Single and combined edits to an antibody Fv modelled against a DUF5678 domain-containing protein

The target is a DUF5678 domain-containing protein from the Microgenomates group, possibly a single domain of it: MLIRVITMKDNTDKLIDKLLSGKAAKKYQGKQVVIIAGKAHILPDNDKASVELVNKLEKKYPKQIPHLLFVPRPETYIL

The starting Fv, with heavy (H:) and light (L:) chains each numbered sequentially and target residues left unprefixed, is: VH: EVQLVESGGGLVQPGGSLRLSCAASGFTVRGFAIHWVRQAPGKGLEWVAATFQLFSLTTYADSVKGRFTISADTSKNTAYLQMNSLRAEDTAVYYCARSSGGAYNYMGYWGQGTLVTVSS VL: DIQMTQSPSSLSASVGDRVTITCRASQSISYLLAWYQQKPGKAPKLLIYSASYLASGVPSRFSGSRSGTDFTLTISSLQPEDFATYYCQQNYSGYTFGQGTKVEIK

The predicted pose of the binder on its target:
Amino acid sequence: MLIRVITMKDNTDKLIDKLLSGKAAKKYQGKQVVIIAGKAHILPDNDKASVELVNKLEKKYPKQIPHLLFVPRPETYIL
Amino acid sequence: EVQLVESGGGLVQPGGSLRLSCAASGFTVRGFAIHWVRQAPGKGLEWVAATFQLFSLTTYADSVKGRFTISADTSKNTAYLQMNSLRAEDTAVYYCARSSGGAYNYMGYWGQGTLVTVSS
Amino acid sequence: DIQMTQSPSSLSASVGDRVTITCRASQSISYLLAWYQQKPGKAPKLLIYSASYLASGVPSRFSGSRSGTDFTLTISSLQPEDFATYYCQQNYSGYTFGQGTKVEIK
């Protein structure tokens, strides 16, 4: 019997695609986001708080790779 | 306002070493992704390395892994590219670039470039 | 290792023409693609980020789109100042540039 294991990479790719497709939920729009273990977390507008959050997530998921990305606002499409 | 100025390029023999500097002004280097991108004469752009000091993230192109080291000195607001074991194919104009806004994926600000020539 | 295949290598067009440049990724990269413009003797300039969003100060005649792993830069009405080489770049895994497209004005 072959068992397929869905990897966290597959969930991460789907989440990135959803966030960047122009269909991201409003709370993410214009935000810096870290994706780890298939979940998106909004980084605060404060550098110290952002580092604290990323450090907590890396400790919680020590074998997962975090992905940092910016989610555009739809209005930034025009200059 | 935001400026990046590369320096340290020059002529070096194969197997030699060179350190490039990227002096930044108008922003704090620690808070942004800093990239090195090179362009051989008459050729296209090739990404070399990036560092995001705030999150302790550093990444290299496969072509330079083990030979090049990207770093930054926050007190001097300067990023560096240490290049060892240089080869003729490393001959290029080297640009440093800063990420756009707070997003580390896109290079919105670029320096003027510094030429590295690796030749006997 | 993600490869970006850019086409054409060069093109020649008249002022006012619609110009289309394409880039194909060797695997899915989501929307994580940028377009850069480079004029001779100058550093590159960011035009498009996240496949379709204009960078600050970029004229609205520039646009970008995605269809699967195929990405398109369009200049709706070519201007004399658009003479340059254009590069796509993926930033899904590493930062791989395409080979470039040189746009020449007739």

All structures and outcomes described here come from computational prediction of the interface, and none has been measured.

The first variant carries L:Y31E in CDR-L1, where the tyrosine lies against the target's helical residues D17, L20 and S21. It ranks far lower than the starting design, which remains the incumbent. No reliable binding pose emerges, so there are no new contacts to read. Plausibly, glutamate both removes the nonpolar cover over L20 and brings a negative charge up to D17.

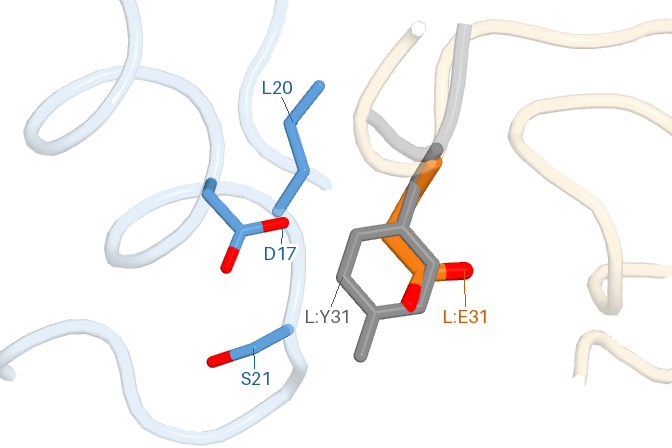
L:Y31E is overlaid on the starting pose near D17, L20 and S21, with the old side chain in gray, the new one in orange and target residues in blue. These views use one predicted model apiece and draw its polar contacts as dashes; the description keeps to bonds found in a majority of the models.

L:S30E changes the neighbouring serine, which touches I16 and hydrogen-bonds to D17. Predicted binding is far weaker, and the edit is dropped. Again the complex cannot be placed with confidence. A long acidic side chain is probably a poor fit so close to a helix face bearing D13 and D17.

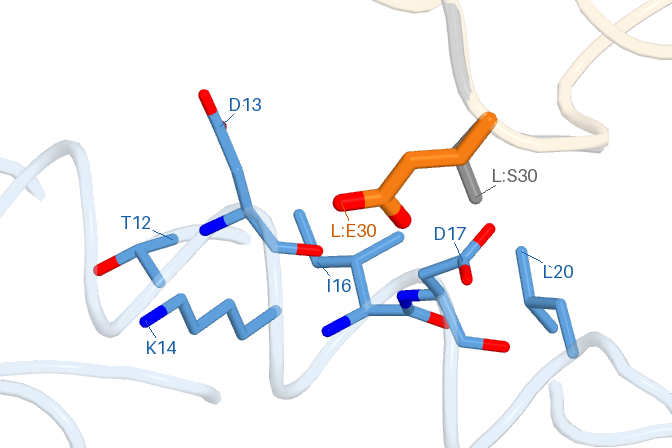
L:S30E is overlaid on the starting pose beside T12, D13, K14, I16, D17 and L20.

H:G102K adds a side chain to a CDR-H3 glycine whose backbone hydrogen-bonds to the strand residue Q32. The variant comes out far ahead in the prediction and becomes the incumbent. The lysine keeps the backbone bond and forms a salt bridge with D47, while L:Y49 gains contact with I78. The likely advantage is that a long, positively charged side chain reaches an acidic residue without disturbing the existing backbone interaction.

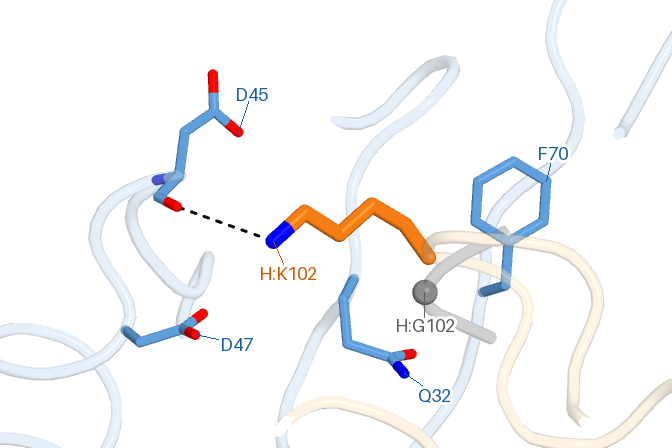
H:G102K is shown with Q32, D45, D47 and F70.

In CDR-H2, H:F55Y adds a hydroxyl to a ring that rests against L43, S50, V51, V54 and L68. This variant ranks worse and is not kept. The tyrosine hydrogen-bonds to S50 but no longer contacts L43, and the pose shifts: L:Y31 touches D17 and L:Y53 bonds to the backbone of L20 and G22, while L:Y49 leaves I78. In this mostly nonpolar patch, the new hydrogen bond seems to offer too little to offset the rearrangement.

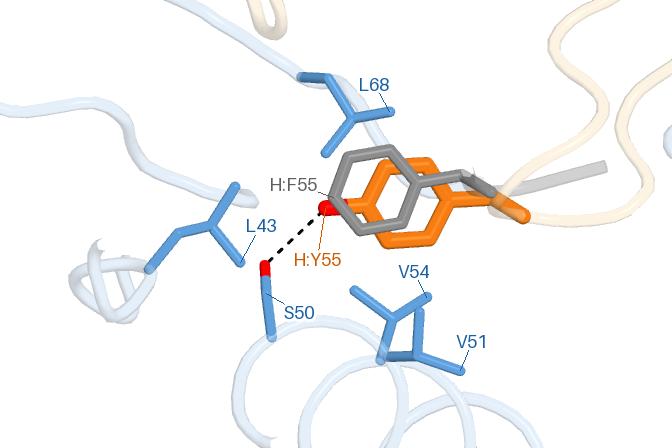
H:F55Y is shown among L43, S50, V51, V54 and L68.

The next variant is H:G31K + L:Y31L + L:S52T. In the incumbent, H:G31 of CDR-H1 only grazes D47, L:Y31 lies against L20 and S21, and L:S52 of CDR-L2 has no persistent contact. Predicted affinity is higher, and all three edits are carried forward. H:K31 forms a salt bridge with D47, L:L31 covers D17, L20 and S21, and L:T52 stays clear of the target. Elsewhere, H:Y104 hydrogen-bonds to Q32 and L:S28 to K9 and D13, although L:L32 loses L20. Charge pairing at D47 and a nonpolar fit over L20 are both reasonable explanations, but no edit can be credited separately.

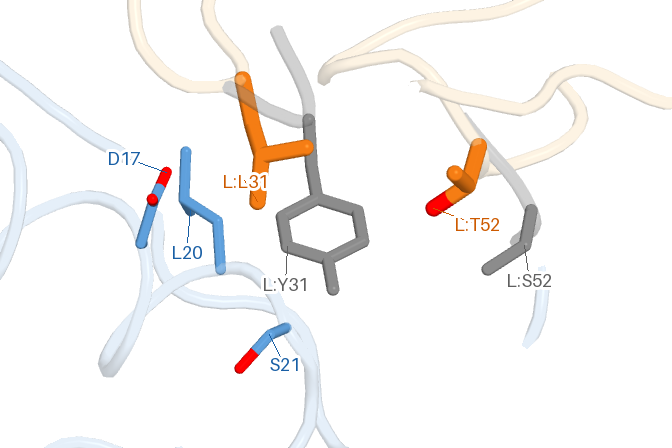
L:Y31L and L:S52T are shown with D17, L20 and S21.

L:S30A removes the hydroxyl from a serine that now touches D13 and I16 and hydrogen-bonds to the D17 side chain and the backbone of D13 and D17. The variant ranks higher and replaces the incumbent. Alanine keeps the contacts with D13 and I16, and the backbone of L:L31 now bonds to D17. Farther away, H:A103 meets I78 and L:Y49 bonds to the backbone of T76. A methyl group may let the loop sit more snugly on the helix, making the serine's hydrogen bonds dispensable.

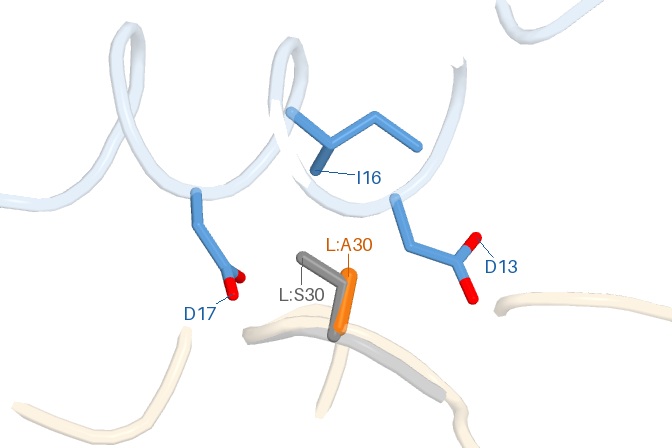
L:S30A is shown against D13, I16 and D17.

Also in CDR-L1, L:S28T alters a serine that hydrogen-bonds to D13 and, through its backbone, to K9. It comes out behind in the prediction, so serine stays. Threonine retains the bond to D13 but loses the one to K9. Its branched side chain may nudge the backbone out of position.

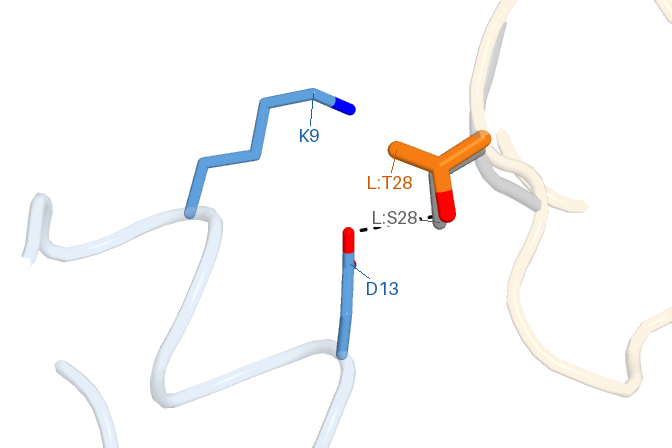
L:S28T is shown with K9 and D13.

H:F55Y is then applied to the current incumbent, in which the phenylalanine contacts S50, V51, V54 and L68. The ranking is essentially unchanged, and the edit is not adopted. Tyrosine preserves these contacts and again bonds to S50, while L:S50 picks up L20. There is no L43 contact to lose this time, which may explain the milder result. In neither background does the hydroxyl bring a predicted benefit.

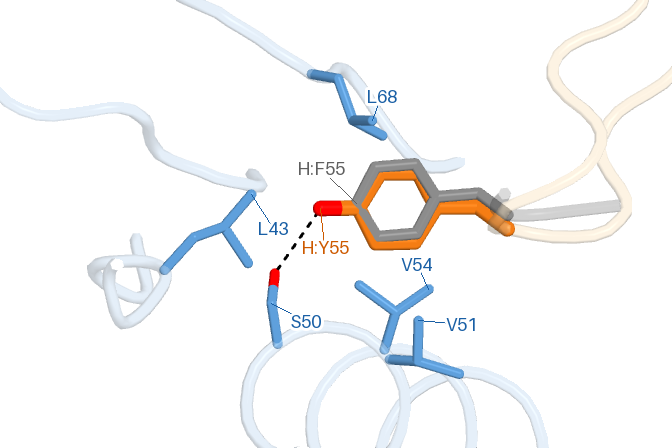
H:F55Y is shown in the later background with L43, S50, V51, V54 and L68.

H:G101D replaces a CDR-H3 glycine that only brushes L79, the last residue of the target sequence. Predicted binding is about the same, and the incumbent stands. The aspartate finds no lasting partner. H:K102 loses its packing against Q32 and H:A103 leaves F70 and I78, while L:Y53 gains Y77. The contacts do not explain why these losses cost so little.

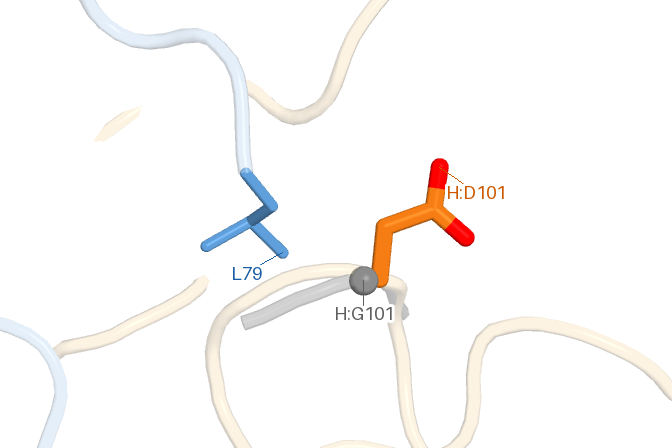
H:G101D is shown near L79.

H:A33W + H:Y104L + L:A55G changes three loops at once. H:A33 in CDR-H1 makes no regular contact, H:Y104 in CDR-H3 hydrogen-bonds to Q32 and lies against Q32 and L68, and L:A55 in CDR-L2 is at the edge of Y77. The combination ranks level with the incumbent and is set aside. The tryptophan just reaches L68, the leucine contacts F70 instead, and the glycine touches nothing consistently. CDR-H3 also rearranges. H:A103 takes over the backbone bond to Q32 from H:K102 and leaves I78, while H:K102 gives up F70 and regains a salt bridge with D47 that the incumbent lacks. These exchanges may roughly cancel.

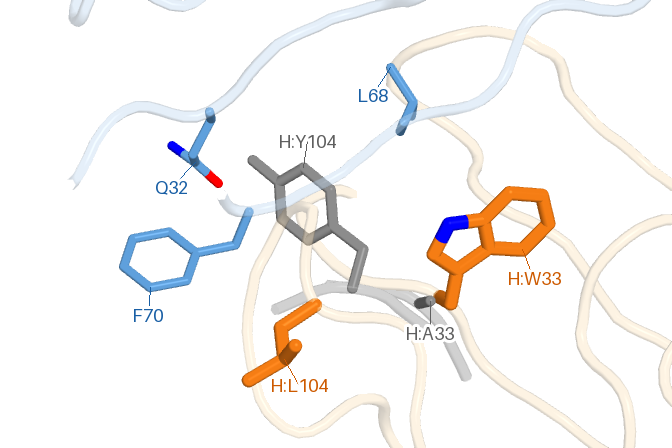
H:Y104L and H:A33W are shown with Q32, L68 and F70.

H:A33W is next made alone, at the same non-contacting alanine. Predicted affinity is lower, and alanine is retained. The tryptophan again makes only marginal contact with L68, and H:K102 and H:A103 swap partners in the same way. The bulky ring probably crowds CDR-H3 while adding little interface. The smaller leucine at H:104 may have made room for it in the preceding variant, though the contribution of L:A55G cannot be separated.

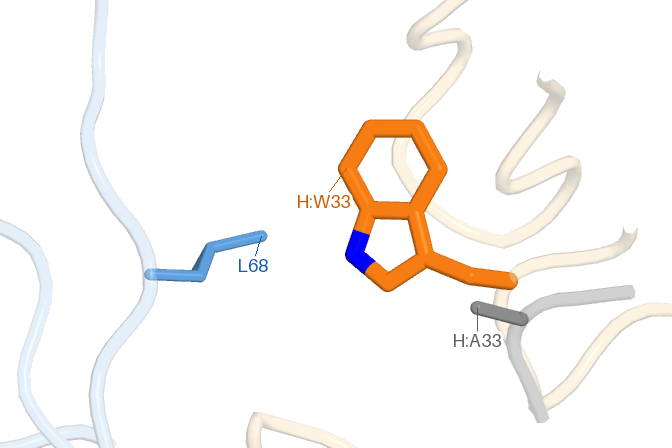
H:A33W is shown near L68.

L:S56Q lengthens a CDR-L2 serine that touches Y77 and L79 in the target's terminal loop. The ranking hardly moves, and the incumbent is unchanged. Glutamine holds no stable contact, H:A103 loses I78, and L:Y49 loses both P72 and its bond to T76. These particular contacts around the tail may therefore count for little.

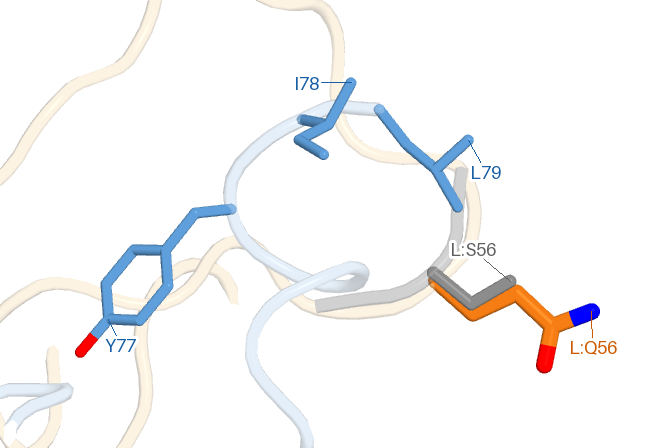
L:S56Q is shown with Y77, I78 and L79.

H:S100T adds a methyl group to a CDR-H3 serine lying against I78. This variant comes out about even and is not taken up. Threonine contacts L79 instead, L:Y49 trades T76 and I78 for Y77 and L79, H:A103 leaves I78, and L:S50 meets L20. The tail appears able to settle in alternative arrangements of similar worth.

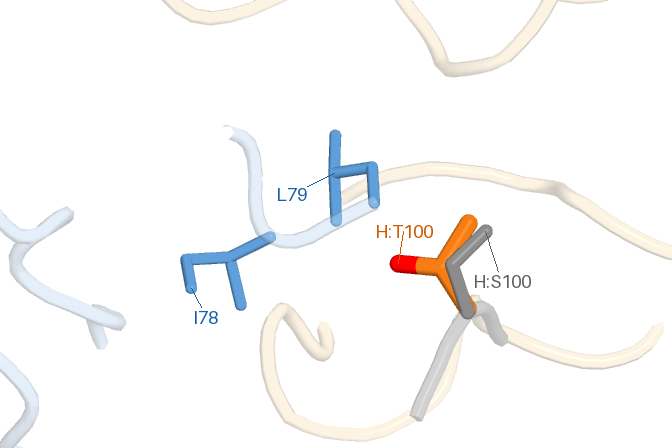
H:S100T is shown with I78 and L79.

L:A30N returns to the CDR-L1 alanine that sits against D13 and I16. It ranks far worse, and alanine stays. Asparagine bonds to the backbone of D13 and touches I16 and D17, but L:S28 loses its bonds to K9 and D13, and L:L31 loses its backbone bond to D17. A new backbone bond between H:G101 and L79, and contact between L:L32 and L20, do not make up for this. Taken with the serine and glutamate results, this suggests a tight site where even a larger uncharged side chain displaces the loop from the helix.

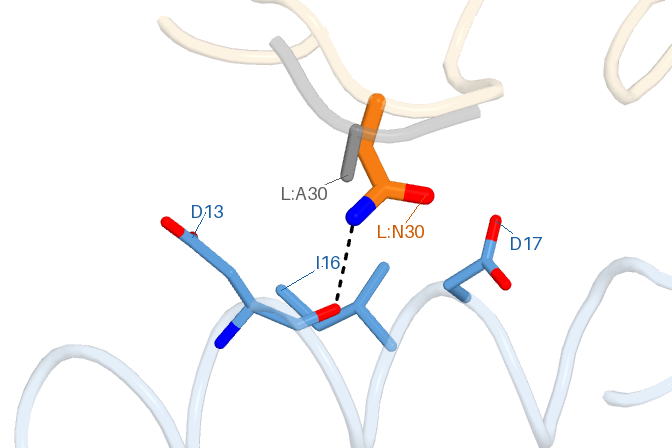
L:A30N is shown against D13, I16 and D17.

In H:L57M + H:G101D + H:Y104L, the original H:L57 of CDR-H2 skims E58, H:G101 skims L79, and H:Y104 bonds to Q32 while lying against Q32 and L68. Predicted affinity is little changed, and none of the edits is kept. Methionine contacts L68, aspartate has no consistent partner, and leucine only brushes Q32. H:K102 and H:A103 lose the same contacts as with H:G101D alone. Methionine may make up for the tyrosine's absence at L68, but no variant isolates that effect.

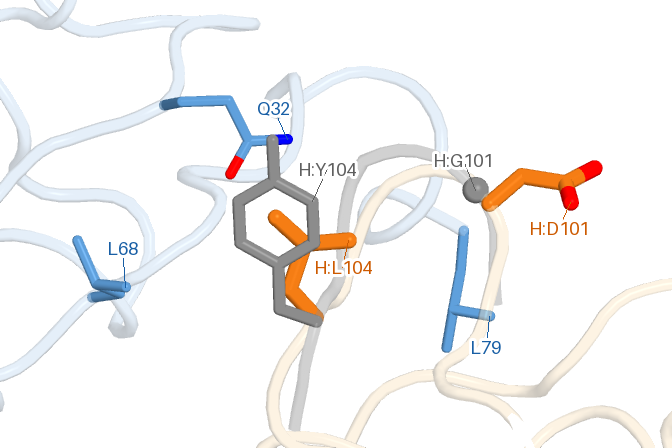
H:Y104L and H:G101D are shown with Q32, L68 and L79.

H:Y104I is a single edit to that same tyrosine, with its hold on Q32 and L68. The variant ranks lower and is discarded. Isoleucine keeps L68 but cannot supply the side-chain hydrogen bond to Q32. H:K102 also loses its packing against Q32, H:A103 loses I78, and L:Y49 loses P72. Tyrosine probably helps by serving a polar and a nonpolar partner together. It does not appear indispensable, since leucine here was tolerated in both combinations, where other edits may have compensated.

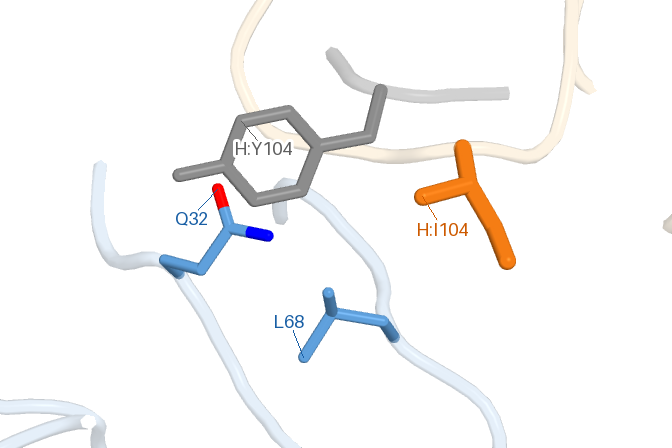
H:Y104I is shown with Q32 and L68.

H:L54F + L:Y49L + L:Y92W alters three contacting residues. H:L54 in CDR-H2 lies against D47 and V51. The framework residue L:Y49 touches P72 and I78 and bonds to the backbone of T76. L:Y92 in CDR-L3 bonds to K9 and D13 and rests against D13 and H67. Predicted binding is weaker, so the incumbent stands. Phenylalanine keeps the same partners, while L:L49 loses steady contact. Tryptophan spreads over T12, D13, I16 and H67 and bonds to H67 through its backbone, but lacks the tyrosine's bonds to K9 and D13. H:A103 also leaves F70 and I78, and L:S28 loses K9. Lost polar contacts at the helix and reduced cover of the tail may both contribute, though the edits cannot be judged individually.

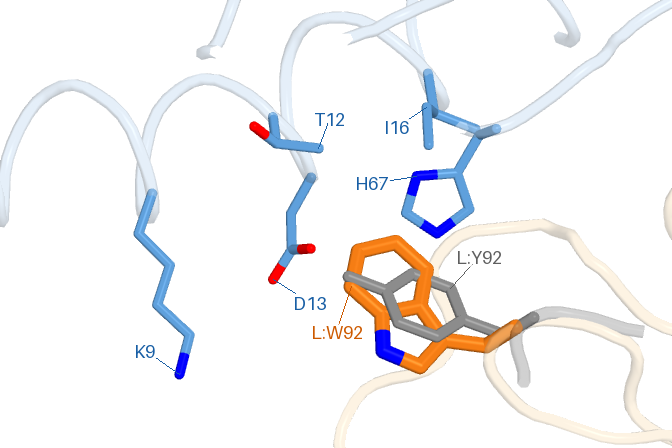
L:Y92W is shown with K9, T12, D13, I16 and H67.

The best design overall carries H:G31K + H:G102K + L:S30A + L:Y31L + L:S52T. It ranks far higher than the starting Fv and has a confidently predicted interface. Its sequence is: VH: EVQLVESGGGLVQPGGSLRLSCAASGFTVRKFAIHWVRQAPGKGLEWVAATFQLFSLTTYADSVKGRFTISADTSKNTAYLQMNSLRAEDTAVYYCARSSGKAYNYMGYWGQGTLVTVSS VL: DIQMTQSPSSLSASVGDRVTITCRASQSIALLLAWYQQKPGKAPKLLIYSATYLASGVPSRFSGSRSGTDFTLTISSLQPEDFATYYCQQNYSGYTFGQGTKVEIK

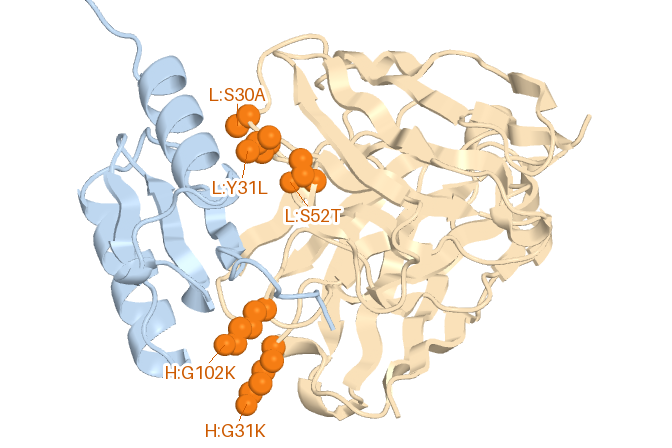
The final complex is shown with the target in pale blue, the binder in pale orange and the side chains that differ from the start as orange spheres.

Along the target's helical surface from K9 to S21, the predictions favor a closely fitting CDR-L1: serine at L:28 to bond with K9 and D13, a very small side chain at L:30 against I16, and a nonpolar one such as leucine at L:31 over L20. L:Y92 adds hydrogen bonds to K9 and D13, and the framework residue L:R66 pairs with D17. Glutamate at L:30 or L:31 and asparagine at L:30 are strongly disfavored, and threonine at L:28 is also unfavorable.

On the heavy-chain side, the predictions favor positive charge near D47. Lysine at H:102 gives the largest gain from a single edit, although in the final model H:K31 holds the salt bridge and H:K102 lies against Q32 and F70. The patch around V51, V54 and L68 suits nonpolar side chains such as H:L54 and H:F55, with no gain from an added hydroxyl at H:55. Tyrosine at H:104 serves both Q32 and L68 and is preferred to isoleucine, while tryptophan at H:33 is best avoided as a lone edit. Contacts with the tail from T76 to L79 can be exchanged with little predicted effect, so the fit of CDR-L1 to the helix and of CDR-H3 near Q32 and D47 appears to matter most.